Student: An exposed phenylalanine sits amid the strands of this site, with a tyrosine close by. The target is 3-isopropylmalate dehydratase from Priestia, possibly just one domain of it.

Target sequence: MSGAISIISIIPYTYVERKIKRTQKVTIQHSKDMCLYTDNIQTENDCFHINSIFDISYKCVSKESGFLYLHTNQGMFAYTIHTDPAAFIAAYKDIKKKG

Starting design, a 90-residue minibinder: DPEAELEEELRIIALAAGAYMDGIIKARKIPGGRAQFERFQRALERGDPRRALRIFKRFVRENPDLEKDAVKLQNGITFEEIKEAADRVN

This is the structural model for those sequences.
């Protein structure tokens, strides 16, 4: 590691944009990244210091979909994911164990 | 195809409804909520977003104070948009 901040784990989540095109609603799904670093978790719109996160949990809803919850001092943040979060959650728990 | 586009939109909205519903049930420990969510989940697994949204609509009616910010959805769909879609399914 060359001394730069490195992503420890990354998981994509879905963000839905709904807009009007020619008087008709159009729904667009975007994939965005949630990145775990040693001292925080970052998304496009939020940065959570690792000490503000009490737990990360997952609820499987279907074979291909589920919800990742960040339980923070600012409340519960829910993200829609379509990949297995096990590696991401395990990496988070390793950081909390060492901290 | 407008009908296929509507069905896909309902699937997307129903999934967002699920995150809200499951998160609220966890946060508030709502009696019977887990059983309600299991029925909702089975509807999504069968590809029936209209049934899922009907289950969601009943959940909201039975718990009228849910609009408080117990769960912050980061999927771009607002609670009001979910309610609107749920009201349109019979």
């Amino acid at each position: 590691m060359s001394g730069a901040i490195s992503i420890i784990s990354i998981i994509p989540y879905t963000y839905v944009e709904r807009k009007i095109k020619r008087t008709q609603k159009v729904t667009i799904q975007h994939s965005k990244d949630m990145c775990l670093y040693t001292d925080n978790i970052q998304t496009e719109n939020d940065c959570f210091h690792i000490n503000s996160i009490f737990d990360i949990s997952y609820k499987c809803v279907s074979k291909e979909s589920g919800f990742l919850y960040l339980h923070t001092n600012q409340g519960m943040f829910a993200y829609t994911i379509h990949t297995d979060p096990a590696a991401f959650i395990a990496a988070y728990k390793d950081i909390k164990k060492k901290g | 195809d407008p009908e296929a586009e509507l069905e896909e939109e309902l699937r997307i909205i129903a999934l967002a409804a699920g995150a809200y519903m499951d998160g609220i049930i966890k946060a508030r420990k709502i009696p019977g909520g887990r059983a309600q969510f299991e029925r909702f989940q089975r509807a999504l697994e069968r590809g029936d977003p209209r049934r899922a949204l009907r289950i969601f609509k009943r959940f909201v009616r039975e718990n009228p104070d849910l609009e408080k910010d117990a769960v912050k959805l980061q999927n771009g769909i607002t609670f009001e948009e979910i309610k609107e879609a749920a009201d349109r399914v019979n």

How do they meet?

Tutor: Every structure and outcome here is computed, not measured. The binder's first helix lies across the target's F67 and Y69, its second reaches the target's K59 to S62, and its loop pairs with the target's backbone at V16, M76 and A78. Each mutant carries swaps in the binder and is compared with the working design, the best so far.

Student: Is V71Y predicted to improve on the starting design?

Tutor: No, it is a step backward. The loop valine only grazes the target's M76 and A78. Tyrosine rests against M76, but the binder's L15 leaves the target's F67 and its E81 loses a salt bridge to the target's R18. The ring may nudge the binder out of place.

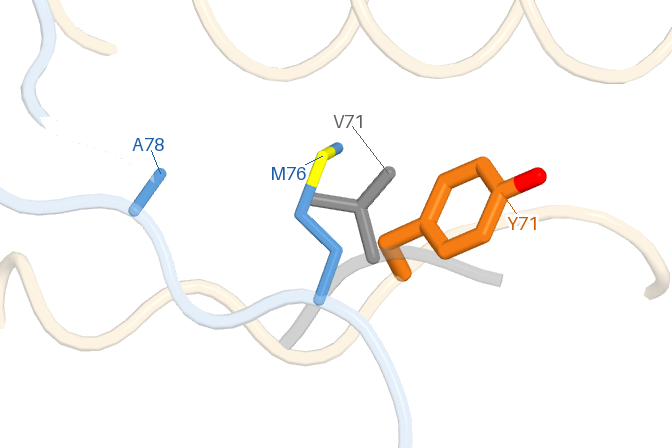
V71Y beside the target's M76 and A78, with the old side chain gray, the new one orange and target residues blue. Only one of the repeated predictions is pictured each time, with dashes for its possible hydrogen bonds; the text follows the consensus of the predictions, so the two can differ.

Student: If we make A19E+D69S+Q74H, do we lose affinity?

Tutor: Yes, predicted affinity falls sharply. In the first helix, A19 sits against the target's F67; glutamate reaches further, hydrogen-bonding to the target's T80, but brings charge into a greasy spot. In the loop, H74 loses glutamine's backbone bond to the target's A78, while position 69 stays off the interface. Either of the interface swaps could be responsible.

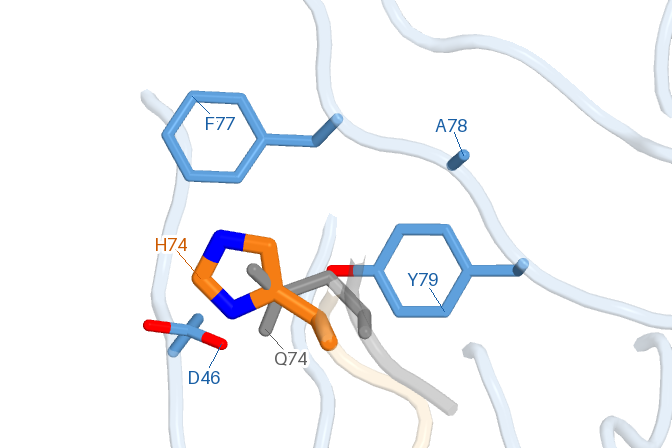
Q74H with the target's D46, F77, A78 and Y79.

Student: What is the impact of F37V+N75Q on binding strength?

Tutor: Predicted strength decreases. In the second helix, F37 covers the target's K59 and F67, whereas valine hardly reaches K59. Loop residue 75 loses its backbone bond to the target's V16, which the binder's I77 takes over, suggesting that the loop has slipped.

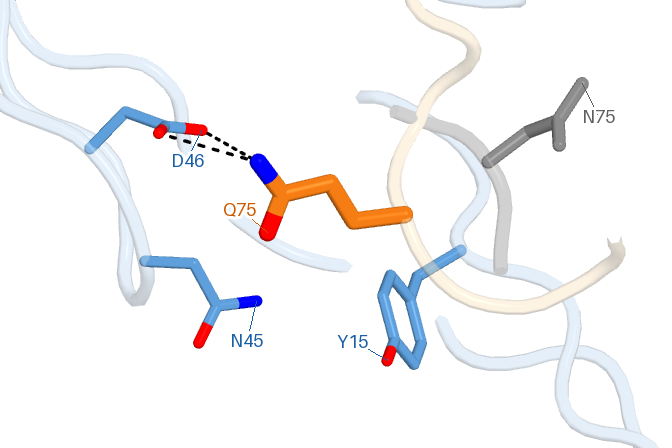
N75Q with the target's Y15, N45 and D46, the old binder overlaid on the new pose.

Student: Choose a label for G76M: beneficial, detrimental or neutral.

Tutor: Strongly detrimental, by prediction. The loop glycine skims the target's Y15 and V16. Methionine instead lies against the target's T80, and the binder's L15 loses both T80 and F67. Perhaps the loop needs glycine's flexibility, or has no room for a side chain.

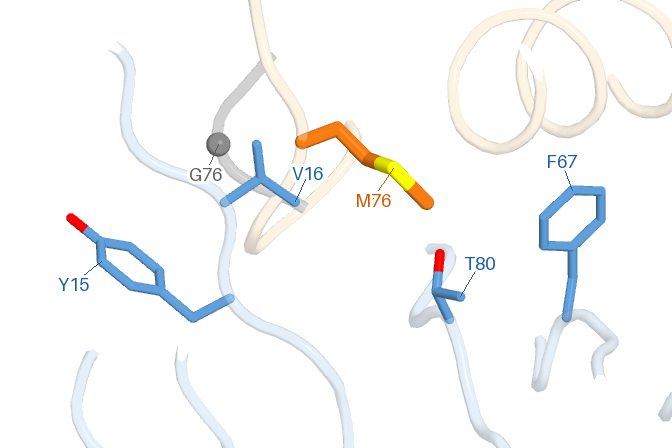
G76M with the target's Y15, V16, F67 and T80.

Student: Is A19F+Q41Y deleterious to binding?

Tutor: Yes, it is predicted to be severely so. Rings replace the alanine against the target's F67 and the second-helix glutamine that bonds to the target's backbone at C60 and V61. Crowding is plausible, but the complex is too uncertainly placed to read new contacts.

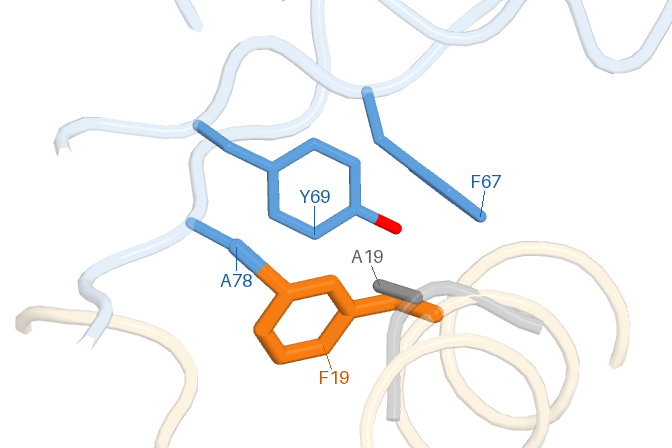
A19F with the target's F67, Y69 and A78.

Student: Which way does binding move with E45Q+K72R?

Tutor: No clear change is predicted. In the second helix, Q45 stays against the target's S62 and adds a hydrogen bond to its V61 backbone. In the loop, R72 keeps lysine's backbone pairing with the target's M76 and A78 and adds a bond to the target's Q74. Such exposed bonds may merely replace bonds to water.

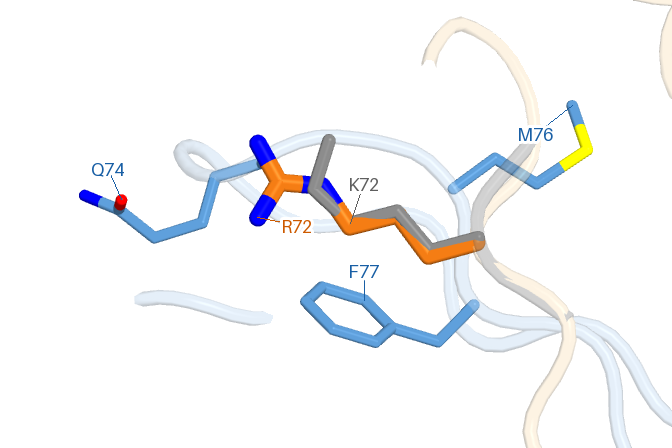
K72R with the target's Q74, M76 and F77.

Student: Would A19L+L73Q+E81M improve on the working design?

Tutor: No, the prediction is a long step backward. L19 spreads across the target's F67, Y69 and A78 but loses alanine's backbone bond to Y69. In the fourth helix, M81 still touches the target's R18 but cannot form a salt bridge. Loop position 73 remains marginal, and the blame cannot be divided.

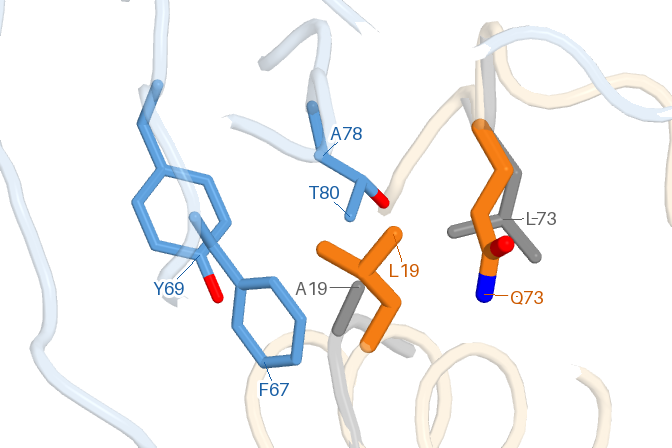
A19L and L73Q with the target's F67, Y69, A78 and T80.

Student: Does Q74E cost affinity?

Tutor: No, predicted affinity is about the same. Glutamate has nearly glutamine's shape, and keeps the packing against the target's F77 and Y79 and the backbone bond to its A78. The like charge of the target's D46 nearby seems tolerated.

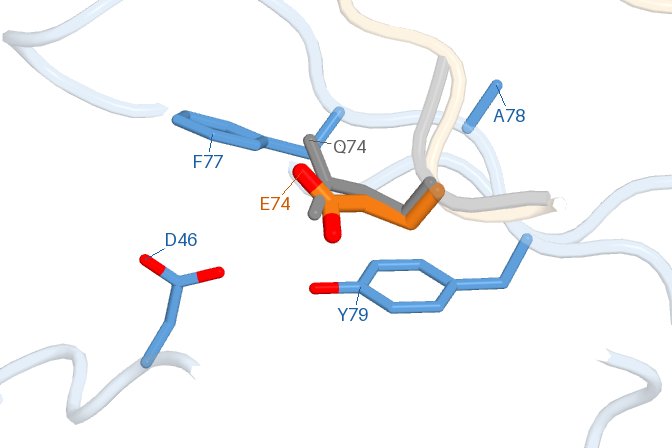
Q74E with the target's D46, F77, A78 and Y79.

Student: How does A27L+K72F affect binding strength?

Tutor: Predicted strength increases. In the first helix, leucine meets the target's M76, which alanine scarcely reached. F72 keeps lysine's backbone pairing and lays a ring against the target's F77, while the binder's A70 gains a backbone bond to M76. Better cover of this greasy patch may explain it, though neither swap is isolated. This becomes the working design.

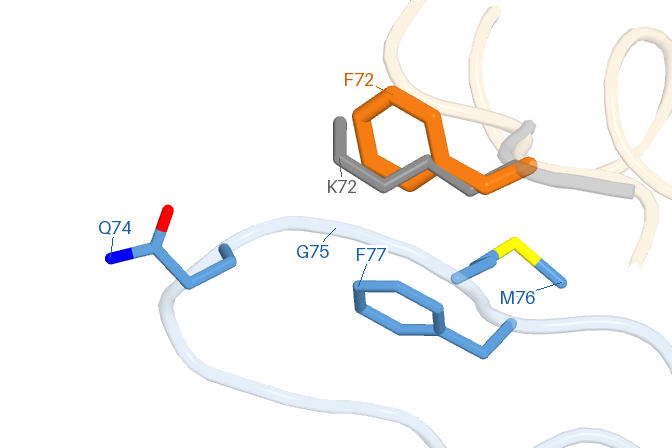
K72F with the target's Q74, G75, M76 and F77.

Student: Is E8A+E9K+L73A beneficial, detrimental or neutral?

Tutor: Very detrimental, as modelled. In the first helix, A8 loses glutamate's hydrogen bond to the target's Q29, and K9 gives up the salt bridge to the target's R18, putting positive charge near positive charge. That reversal is my suspect, unproven; loop position 73 hardly meets the target either way.

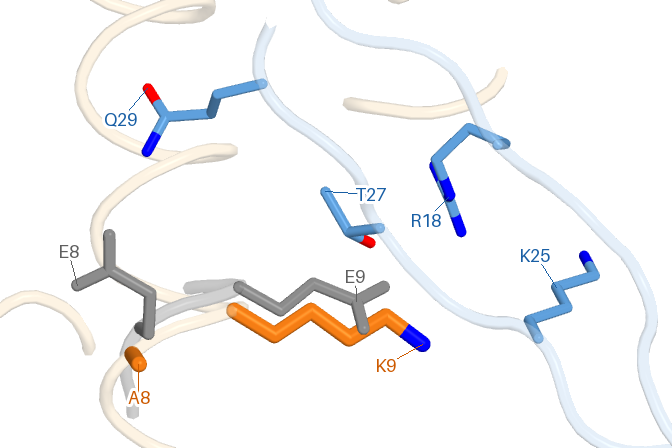
E9K and E8A with the target's R18, K25, T27 and Q29.

Student: Does G23A+F72M harm binding?

Tutor: No, it is predicted to be neutral. The added methyl in the first helix rests on the target's Y69. M72 preserves the backbone pairing and lies against the target's G75 and F77, so a ring seems dispensable there.

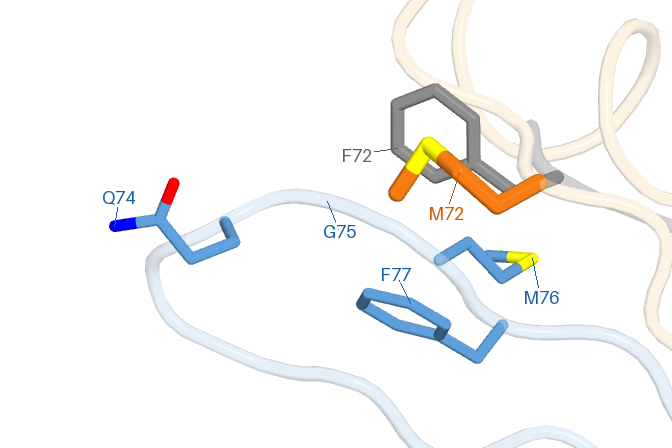
F72M with the target's Q74, G75, M76 and F77.

Student: In which direction does E9D+Q74Y take binding?

Tutor: Steeply downward, in the prediction. D9 keeps the salt bridge to the target's R18 and adds a hydrogen bond to its T27. Y74 retains the backbone bond, but its packing shifts from the target's A78 to D46. With so much preserved, the contacts do not explain the drop.

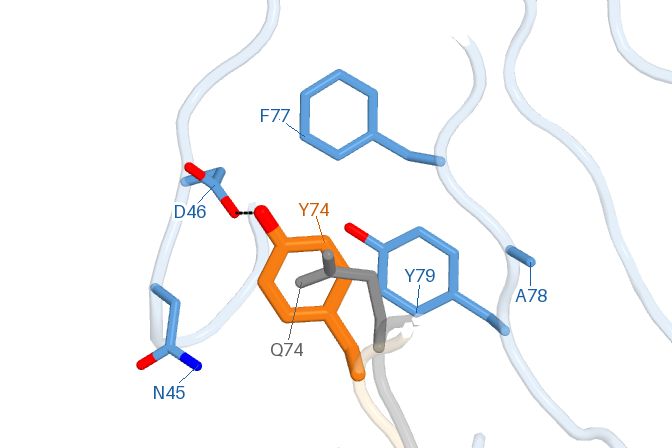
Q74Y with the target's N45, D46, F77, A78 and Y79.

Student: Is D22H expected to be an improvement?

Tutor: Yes, it is. Both side chains lie against the target's K59 and Y69 from the first helix, and histidine actually loses aspartate's hydrogen bond to Y69. A mostly neutral ring may be easier to bury there than a carboxylate. The binder's K26 also gains contact with the target's H71. This swap joins the working design.

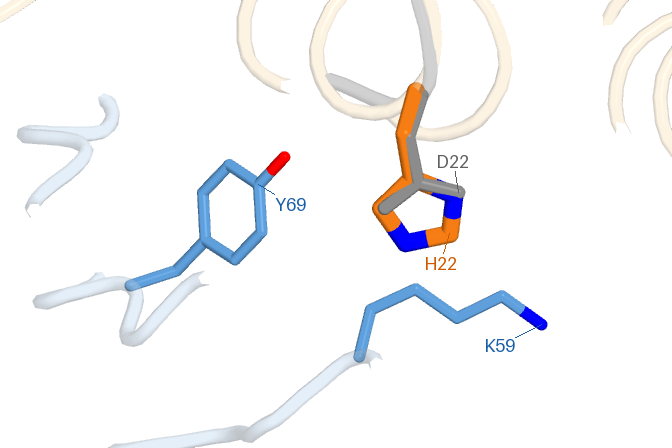
D22H with the target's K59 and Y69.

Student: Do we lose affinity with K26R?

Tutor: No, modelled affinity holds. From the first helix, arginine keeps lysine's contact with the target's H71, adding a salt bridge to its D55 and a hydrogen bond to its S57. Shedding water and fixing a long side chain may cancel the benefit.

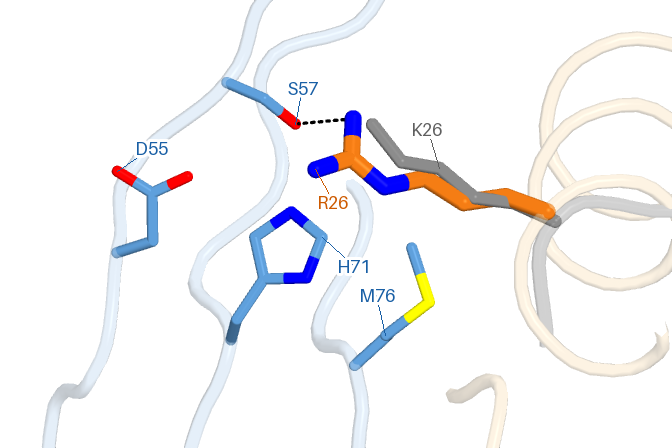
K26R with the target's D55, S57, H71 and M76.

Student: What does E8Q+R11L+F37Y do to binding strength?

Tutor: Predicted strength is essentially unaffected. Q8 loses the hydrogen bond to the target's Q29, and nearby L11 drops arginine's faint contact with it. Y37 leaves the target's F67 but stays on K59 and bonds to its C60 backbone, as the binder's Q41 did before. It looks like an even trade.

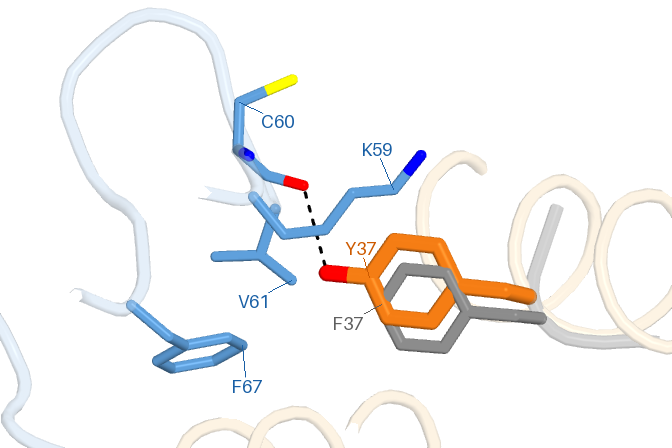
F37Y with the target's K59, C60, V61 and F67.

Student: Which label fits F37L+F72V?

Tutor: Detrimental, by computation. L37 leaves the target's F67 and only brushes K59. V72 keeps its backbone pairing and contact with the target's F77, although the binder's A70 loses its bond to the target's M76. The lost packing at 37 echoes the earlier valine, but both came with another swap.

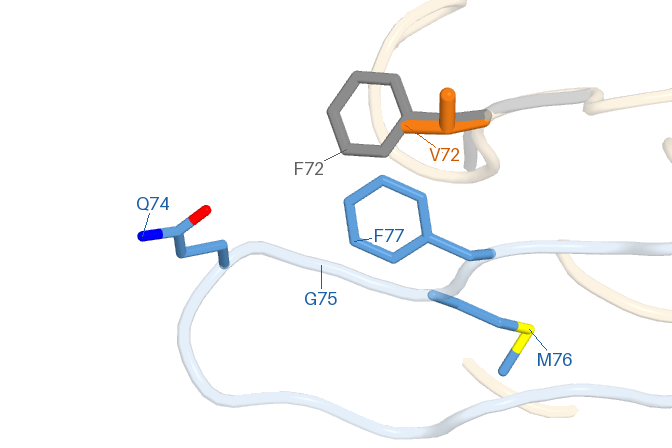
F72V with the target's Q74, G75, M76 and F77.

Student: Is I24V+L27D+K57R deleterious?

Tutor: No, it is predicted to be advantageous. Positions 24 and 57, in the first and third helices, stay off the interface. D27 rests against the target's M76, which leucine by now barely reached. The binder's F72 spreads onto the target's G75 and M76, and its F37 moves from the target's F67 to V61. Aspartate is no obvious partner for methionine, so the cause is unclear. All three swaps enter the working design.

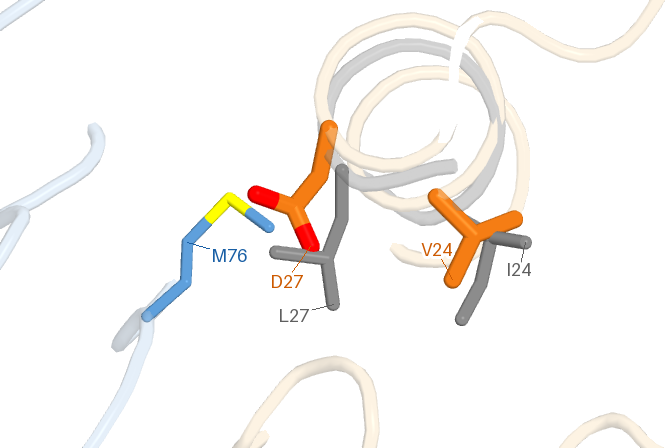
L27D and I24V with the target's M76.

Student: Where does binding go with A19Q+H22D+F37G?

Tutor: Far downward, the prediction says. Q19 adds hydrogen bonds to the target's Y79 backbone and T80, and D22 regains its bond to the target's Y69. Yet this undoes the favorable histidine, enlarges alanine, and leaves nothing at 37 to cover the target's K59 and V61. Each could contribute.

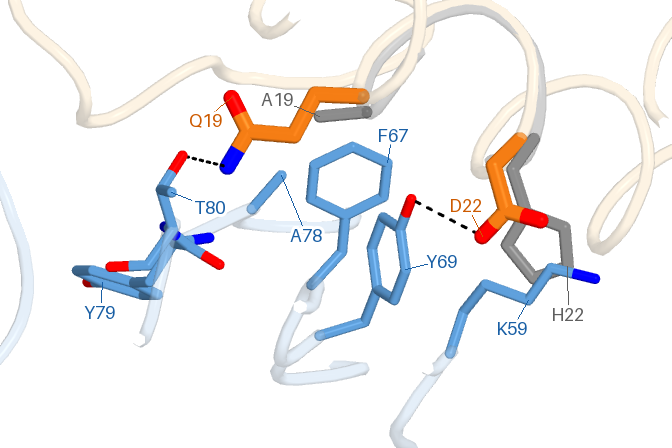
A19Q and H22D with the target's K59, F67, Y69, A78, Y79 and T80.

Student: Would Q74F+G76E be an improvement?

Tutor: No, it is predicted to be much worse. F74 swings from the target's F77 and Y79 toward F67, losing the backbone bond to A78. Unlike glycine, E76 hydrogen-bonds to the target's Y15 and R18 backbone, but the binder's N75 loses its pairing with the target's V16. The loop appears to be pulled out of register.

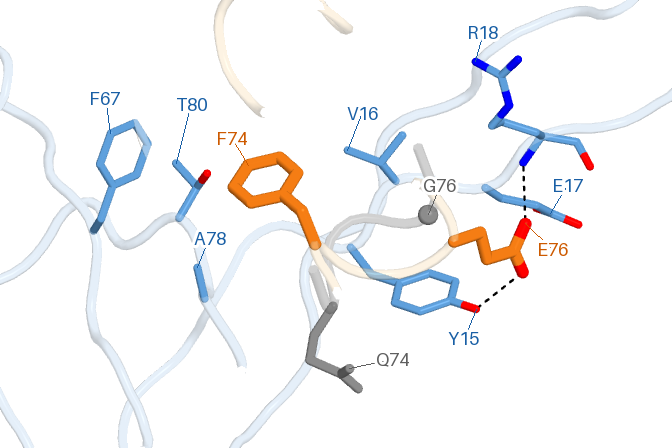
Q74F and G76E with the target's Y15, V16, E17, R18, F67, A78 and T80.

Student: Which design comes out best overall?

Tutor: The one carrying D22H+I24V+A27D+K57R+K72F relative to the start. It is predicted to bind far better, with a confidently modelled interface.

Final sequence: DPEAELEEELRIIALAAGAYMHGVIKDRKIPGGRAQFERFQRALERGDPRRALRIFRRFVRENPDLEKDAVFLQNGITFEEIKEAADRVN

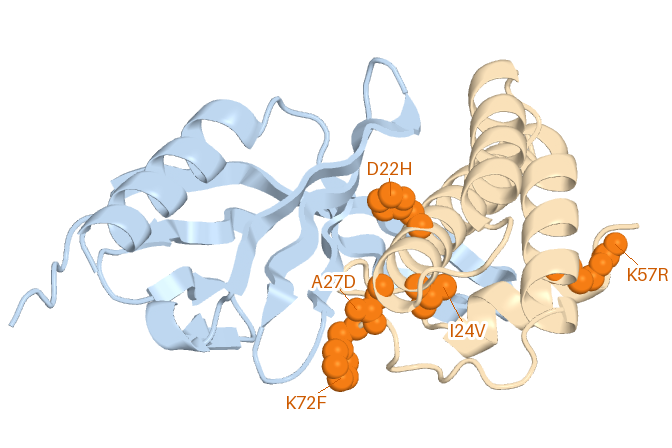
The final complex, with the target pale blue, the binder pale orange and side chains that differ from the start as orange spheres.

Student: So what does this target want from a binder?

Tutor: The predictions favor a loop that pairs with the target's backbone at V16, M76 and A78. That loop does well with phenylalanine or methionine at 72 against the target's F77, glutamine or glutamate at 74, asparagine at 75 and glycine at 76.

On the helices, they favor keeping the binder's hydrophobic I12 and L15, a small alanine at 19 against the target's F67, histidine at 22 beside its Y69, and an aromatic at 37 over its K59. Keep the binder's E9 and E81 facing the target's R18, and its Q41 at the target's V61 backbone.

Avoid larger residues at 19 or 76, rings at 74, tyrosine at 71 and smaller residues at 37, remembering that most of this evidence comes from combined swaps. Extra hydrogen bonds or salt bridges at the rim bring no predicted gain by themselves.